The target is the FAD-binding PCMH-type domain of the FAD-dependent monooxygenase sdcF from Emericella nidulans.

Target sequence: AQLPPSCFVLPLSAQDVSVAVQTLTSQPDPCFFAIRSGGHTTSLGASAIEAGVTMDLSGMNTTTYDSSTNTAFIQPGARWGSVYETLLRDNVLVPGGRTASVGVGGYLTGGRNSFHAARVGLACLSIKGYEIVLADGEVAKVDQDSHPNLFRALKGGSNNFGIVTLFDMEAFST

Starting minibinder sequence: MLIFIERKNGRINVVAPYEEGGEPRELRLSMRASDDDSAVEAILKELRKIIEDPQVIERIREIIQELKRMPPEHNSN

Here is the predicted structure of the unmutated complex.
């Protein structure tokens, strides 16, 4: 049987994530918490968190496009259908998931789908920056010039470094 | 806005901070986990007063429904 978390924290900004991280990690017995983004929750075996906290990123769901830099700025709680709908208004797209309801955050940070491993490789080539909340609550810009070792690790599909709150993706014309 | 939603002692509690006229405010809402969908809708009606994004409202509904599906707490000593 699956046991859902007993509480959820729903941040709407990177600063909210920073506050939540600092709060959850400052306890004498730091709270165990899980990160979730996207529309559906699936249980992993012992993923039901007894008296635990889930940080749900689905409220951070925006997609914006800057034509001067040809960059899409996508929050982790956005779903691919919404991303594409928004970007098509500017006649651009980014590489991403086929399923409209799949969340961006899990897809781009190395989810569990083996088909996504091949597609994550292509999508990761399009990422030129991240915003990430680190364990101490710092909100950091990460790209080839800022924190370049972290940038390479994140593009490689590893994310045990923090909570990504924004993806900067190179767009392509439709 | 950092929204907190929990199930504790048979109740589902929602805390949502906001500003009114530049002053910090906090909306605190509660229902029994056993209450029916009309209680869920009442909570969402109050939240819509301070949350404009309907996708956020729908996510909160999903979280409340998920928390309602939890097994009852066993008695504590």
């Amino acid at each position: 049987a699956q046991l859902p978390p007993s509480c959820f924290v729903l941040p709407l900004s990177a600063q909210d994530v920073s506050v939540a991280v600092q709060t959850l990690t400052s306890q004498p017995d730091p709270c165990f918490f899980a990160i979730r983004s996207g529309g559906h929750t699936t249980s992993l075996g012992a993923s039901a968190i007894e008296a635990g906290v889930t940080m749900d990123l689905s409220g951070m769901n925006t997609t914006t496009y800057d034509s001067s830099t040809n960059t899409a700025f996508i929050q982790p709680g956005a779903r691919w259908g919404s991303v594409y709908e928004t970007l098509l208004r500017d006649n651009v797209l980014v590489p991403g998931g086929r399923t409209a309801s799949v969340g961006v955050g899990g897809y781009l940070t190395g989810g569990r789908n083996s088909f996504h491993a091949a597609r994550v490789g292509l999508a990761c080539l399009s990422i030129k920056g991240y915003e990430i909340v680190l364990a101490d609550g710092e909100v950091a810009k990460v790209d080839q010039d800022s924190h370049p070792n972290l940038f390479r690790a994140l593009k490689g599909g590893s994310n045990n470094f923090g909570i990504v709150t924004l993806f900067d993706m190179e767009a392509f014309s439709t | 806005m950092l929204i907190f939603i929990e199930r504790k002692n048979g109740r589902i509690n929602v805390v949502a901070p906001y500003e009114e006229g530049g002053e910090p405010r906090e909306l605190r809402l509660s229902m029994r986990a056993s209450d029916d969908d009309s209680a869920v809708e009442a909570i969402l009606k109050e939240l819509r007063k301070i949350i404009e994004d309907p996708q956020v409202i729908e996510r909160i509904r999903e979280i409340i429904q998920e928390l309602k599906r939890m097994p009852p707490e066993h008695n504590s000593n």

All structures here are computed models, and the binding outcomes are predictions drawn from them, not measurements.

## Trial 1

Put plainly, does Arg59Lys+Leu67Ile help or harm the starting binder's predicted binding?

Result: It harms it, so the starting design remains the parent sequence. In the binder's second helix, Arg59 forms a salt bridge with target Asp56 and a hydrogen bond with target Ser58, and the shorter lysine makes neither. Binder Ile67 keeps leucine's contact with target Phe8 but loses Ser6, and binder Met1 loses its backbone hydrogen bond to target Leu12. Either mutation could be responsible.

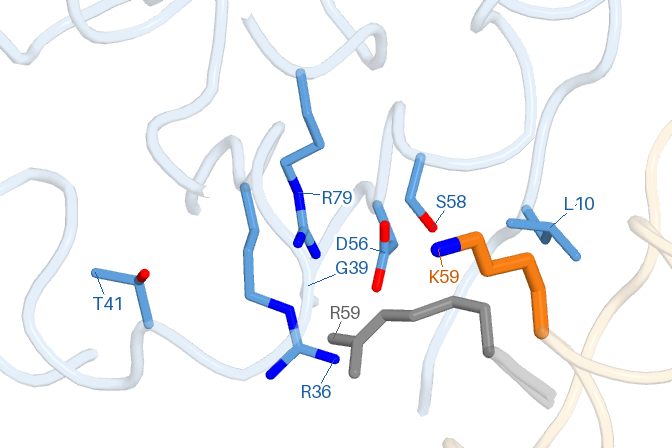
Arg59Lys near target Asp56, Ser58 and Arg36, with the old side chain gray, the new one orange and target residues blue. These views use one predicted model apiece and draw its polar contacts as dashes; only those that persist from model to model count as bonds in the text.

## Trial 2

Is the Leu2Lys variant predicted to bind more poorly than the parent sequence?

Result: Yes, far more poorly. Leu2, on the binder's first strand, nestles against target Val9, Pro11, Asp16 and Ala20. With lysine, the binder cannot be placed reliably on the target, probably because this largely nonpolar patch suits leucine better than a charged side chain.

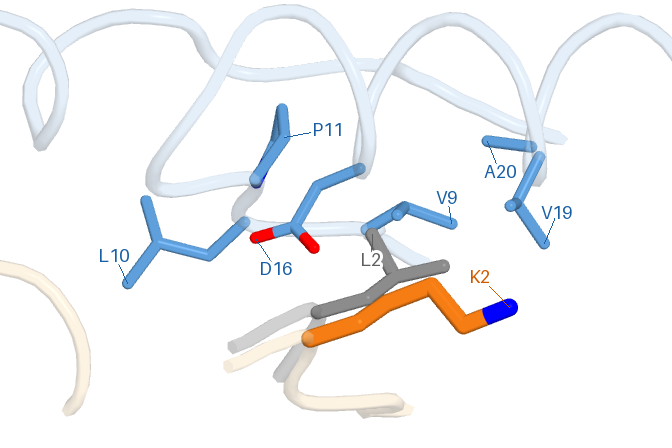
Leu2Lys beside target Val9, Pro11, Asp16 and Ala20.

## Trial 3

Could Ile5Val cost the binder some of its modelled grip?

Result: No, the predicted grip stays about as before. Both residues make the same hydrogen bond from the binder's strand backbone to that of target Phe8, so isoleucine's extra carbon seems dispensable. The parent sequence keeps Ile5.

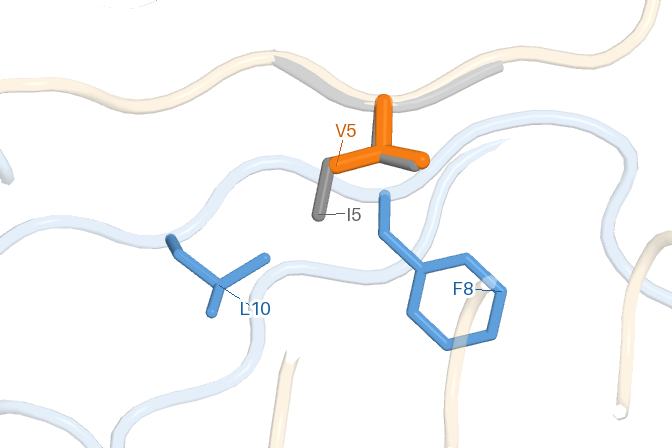
Ile5Val with target Phe8 and Leu10.

## Trial 4

Does Glu66Lys help or harm predicted binding?

Result: Neither, really, and the mutation is not kept. Reversing this charge on the binder's second helix removes a salt bridge to target Arg36 while preserving contact with target Phe8. The bridge apparently adds little overall, as is common for charge pairs that compete with water.

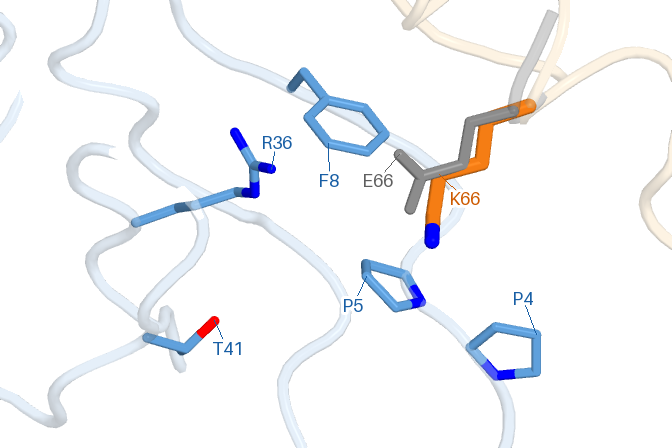
Glu66Lys near target Phe8 and Arg36.

## Trial 5

Should we expect the Asp53Gln variant to bind more poorly than the parent sequence?

Result: Yes, predicted binding is weaker. Asp53, in a binder loop, hydrogen-bonds to target Asn61, whereas glutamine finds no lasting partner. Glutamine can also form hydrogen bonds, so aspartate's shorter reach or its charge may be what suits this spot.

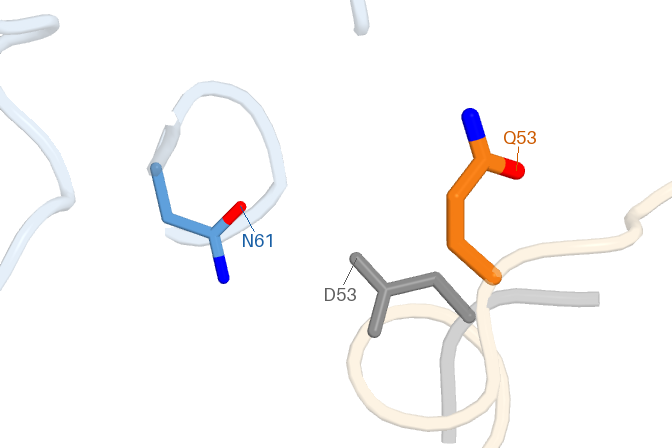
Asp53Gln with target Asn61.

## Trial 6

Might Met1Ile loosen the binder's computed hold on the target?

Result: Yes, the predicted hold loosens. The binder's first residue keeps its backbone hydrogen bonds to target Leu12 and Asp16 but no longer lies against Leu12. Binder Ile3 picks up a contact there without making good the loss. Methionine's long, flexible chain probably reaches that leucine more easily than branched isoleucine does.

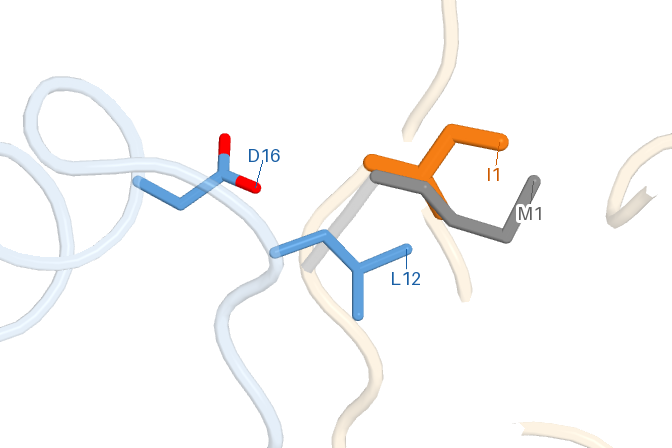
Met1Ile beside target Leu12 and Asp16.

## Trial 7

Is Arg7Asn a help or a harm to predicted binding?

Result: Neither, so the parent sequence stands. This position on the binder's first strand hydrogen-bonds to target Ser6 backbone to backbone, before and after the mutation. Arginine's length and charge appear to matter little here.

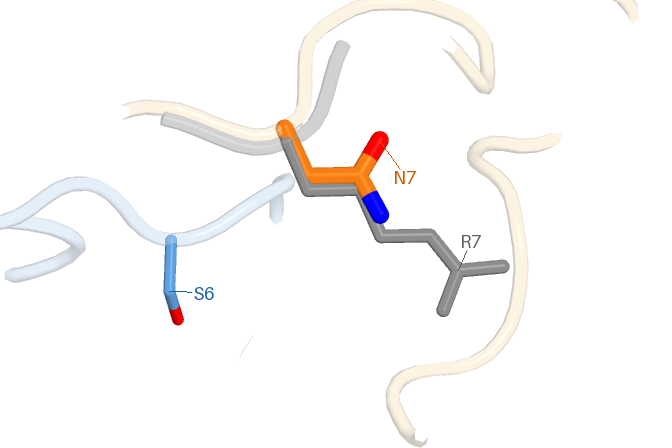
Arg7Asn next to target Ser6.

## Trial 8

Is it true that Asp53Leu+Leu67Pro gives poorer predicted binding than the parent sequence?

Result: Yes, it does. Binder Leu53 cannot make the side-chain hydrogen bond to target Asn61, and binder Pro67 gives up the contacts with target Ser6 and Phe8. The binder shifts, also separating its Glu66 from target Arg36 and its Met70 from target Ser6. Proline may distort the second helix, but the effects of the two mutations cannot be separated.

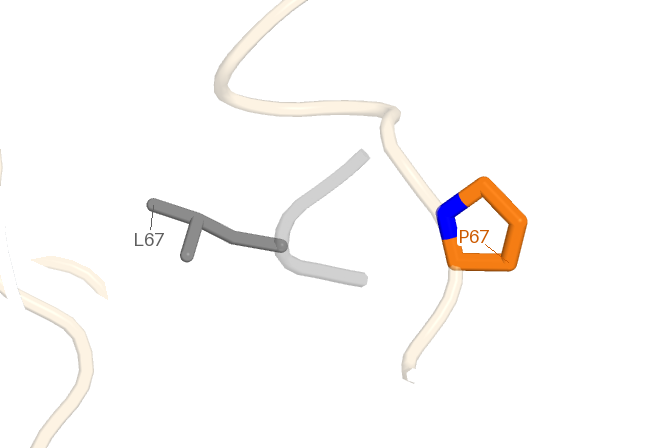
Leu67Pro, with the old binder superimposed on the new pose.

## Trial 9

Could Met70Leu+Asn75Gly cost the binder some of its modelled grip?

Result: No, the predicted grip tightens, and this variant becomes the parent sequence. Both positions lie in the loop near the binder's end. Leu70 keeps methionine's contacts with target Pro4 and Ser6 but drops Pro5, while position 75 has no stable target contact either way. Binder Phe4 also loses touch with target Val9. These contacts do not explain the gain, and neither mutation can be credited alone.

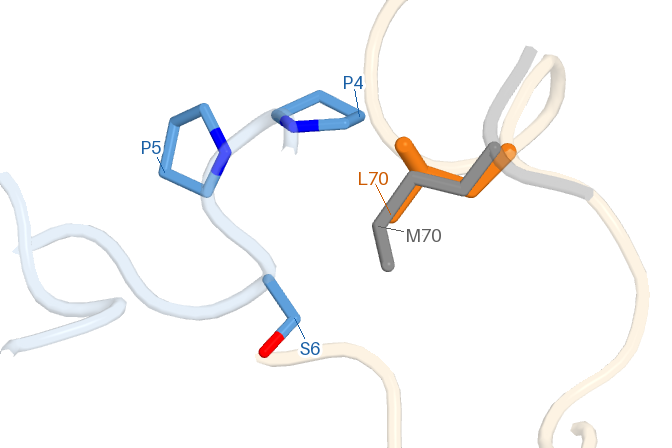
Met70Leu beside target Pro4, Pro5 and Ser6.

## Trial 10

In plain terms, does Ile63Tyr help or harm predicted binding?

Result: It harms it greatly. Ile63, on the binder's second helix, rests against target Phe8. Tyrosine also reaches target Leu10 and Asp56, hydrogen-bonding to the latter, and binder Phe4 and Glu66 gain packing too. However, binder Arg59 stops packing against target Ser58, as does binder Ile60 against target Leu10. The bulky ring may crowd the helix's seat on the target, so added contacts need not mean a better fit.

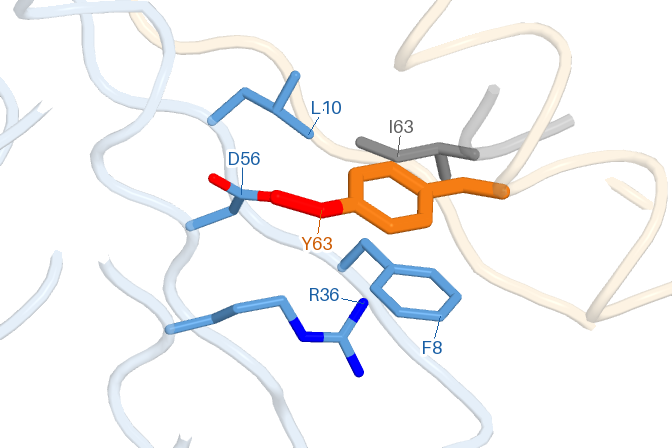
Ile63Tyr among target Phe8, Leu10, Arg36 and Asp56.

## Trial 11

Is the Glu66Gln variant expected to bind more poorly than the parent sequence?

Result: No, it is predicted to bind more strongly, and the mutation is carried forward. Glutamine gives up the salt bridge to target Arg36 and only grazes target Pro5 and Phe8. Binder Phe4, Arg59 and Ile63 gain packing against target Val9, Asp56 and Leu10, respectively, while binder Arg59 eases off target Ser58 and binder Ile60 off target Leu10. Since lysine earlier removed the bridge without benefit, the gain may come from a neutral side chain letting the helix settle differently.

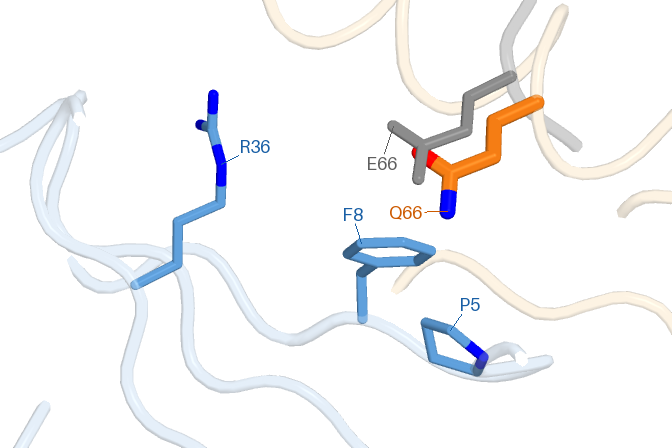
Glu66Gln near target Pro5, Phe8 and Arg36.

## Trial 12

Might Ile60Leu weaken the binder's computed grip?

Result: Yes, the predicted grip loosens. Either residue on the binder's second helix only brushes target Leu10, so the effect looks indirect. Binder Ile5 gains contact with target Phe8, but binder Phe4 parts from target Val9 and binder Ile63 from target Leu10. The different branching may alter how the helix and strand sit together.

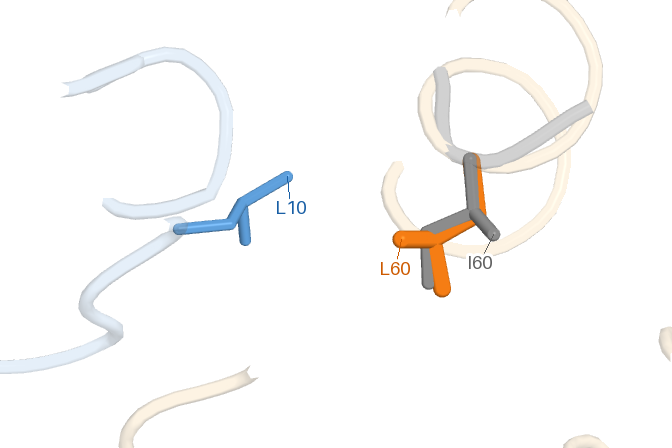
Ile60Leu beside target Leu10.

## Trial 13

Does Pro17Phe help or harm the binder's predicted binding?

Result: It helps, and Phe17 joins the parent sequence. Neither residue, on the binder's second strand, makes a lasting contact with the target, so the interface offers no explanation. Proline lacks a backbone amide hydrogen and generally fits strands poorly, so phenylalanine may support the binder's own fold better.

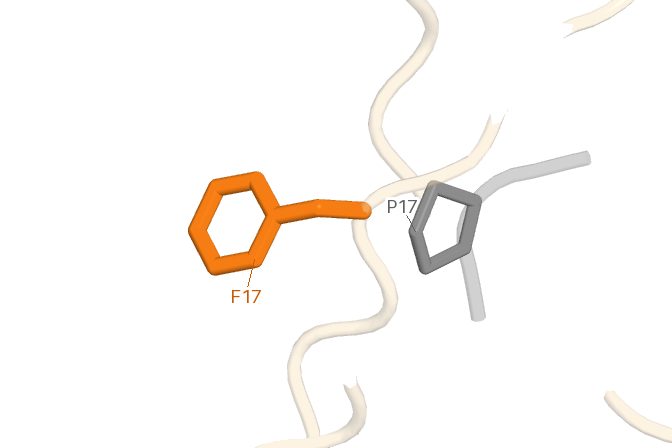
Pro17Phe, with no target residue close enough to draw.

## Trial 14

Does the Gln55Thr variant bind more poorly than the parent sequence in the models?

Result: No, predicted binding is comparable, and Gln55 stays. On the binder's second helix, glutamine hydrogen-bonds to target Asn61, which the shorter threonine only just reaches. This bond seems more expendable than the one binder Asp53 makes to the same residue.

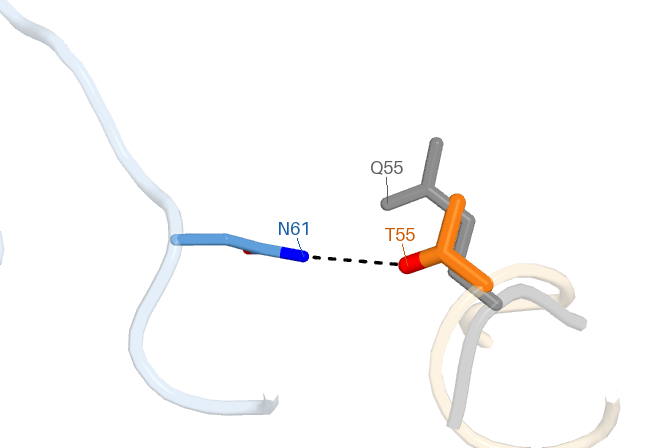
Gln55Thr with target Asn61.

## Trial 15

Could Leu2Arg cost the binder some of its modelled hold?

Result: Yes, the predicted hold weakens. Binder Leu2 now sits against target Pro11 and Asp16. Arginine leaves Pro11, reaches target Val19 and forms a salt bridge with Asp16, while binder Ile3 gains packing against target Leu10 and Leu12. Together with the lysine result, this suggests that leucine's nonpolar fit is worth more here than a positive charge, even one that finds a partner.

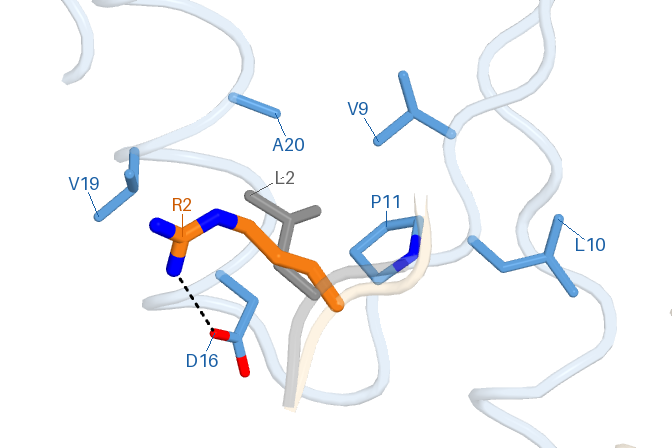
Leu2Arg near target Pro11, Asp16 and Val19.

## Trial 16

Is Pro72Val expected to help or harm binding?

Result: Neither, really, so the parent sequence keeps Pro72. This loop position near the binder's end makes no persistent target contact with either side chain, which fits the similar predictions.

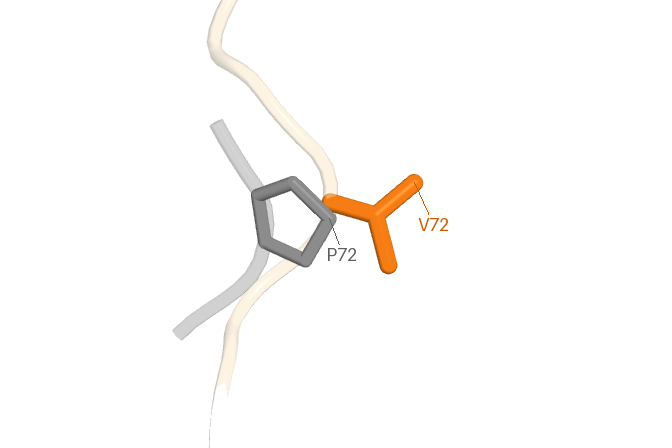
Pro72Val, with no target residue near enough to show.

## Which design comes out best?

The best design carries Pro17Phe+Glu66Gln+Met70Leu+Asn75Gly and is predicted to bind far better than the starting binder, with a confidently modelled interface.

Final sequence: MLIFIERKNGRINVVAFYEEGGEPRELRLSMRASDDDSAVEAILKELRKIIEDPQVIERIREIIQQLKRLPPEHGSN

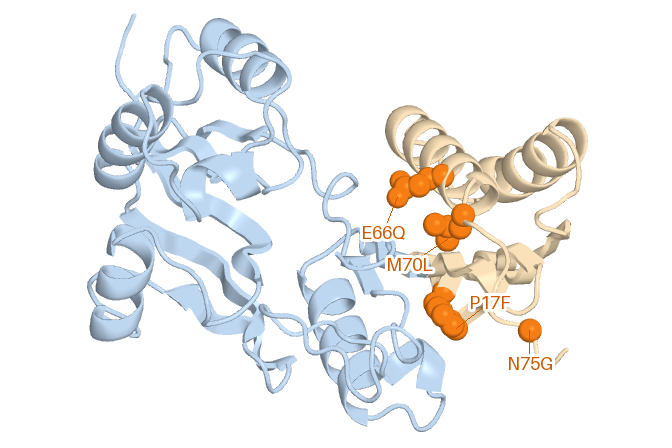
The whole final complex, with the target pale blue, the binder pale orange and the side chains that differ from the start as orange spheres.

## What does this target want from a binder?

The predictions favor a binder whose backbone at positions 1, 3, 5 and 7 pairs with target Leu12, Leu10, Phe8 and Ser6. Along this stretch, they prefer flexible methionine at position 1 and nonpolar leucine at 2, while tolerating valine at 5 and asparagine at 7.

On the binder's second helix, the favored design sets Ile63 against target Phe8 and Leu10, Leu67 against target Ser6 and Phe8, and neutral Gln66 against target Phe8. Its polar links include binder Asp53 to target Asn61 and binder Arg59 to target Asp56, and binder Leu70 covers target Pro4 and Ser6. Binder positions 59, 67, 70 and 75 are tested only in paired mutations, so their individual preferences are less certain. Away from the interface, phenylalanine is favored over proline at binder position 17.

In the binder, the predictions argue against a positive charge at position 2, a bulky tyrosine at 63, leucine at 60, losing aspartate at 53 and, more tentatively, proline in the second helix. They appear to reward a close fit of strand and helix over an added salt bridge or hydrogen bond.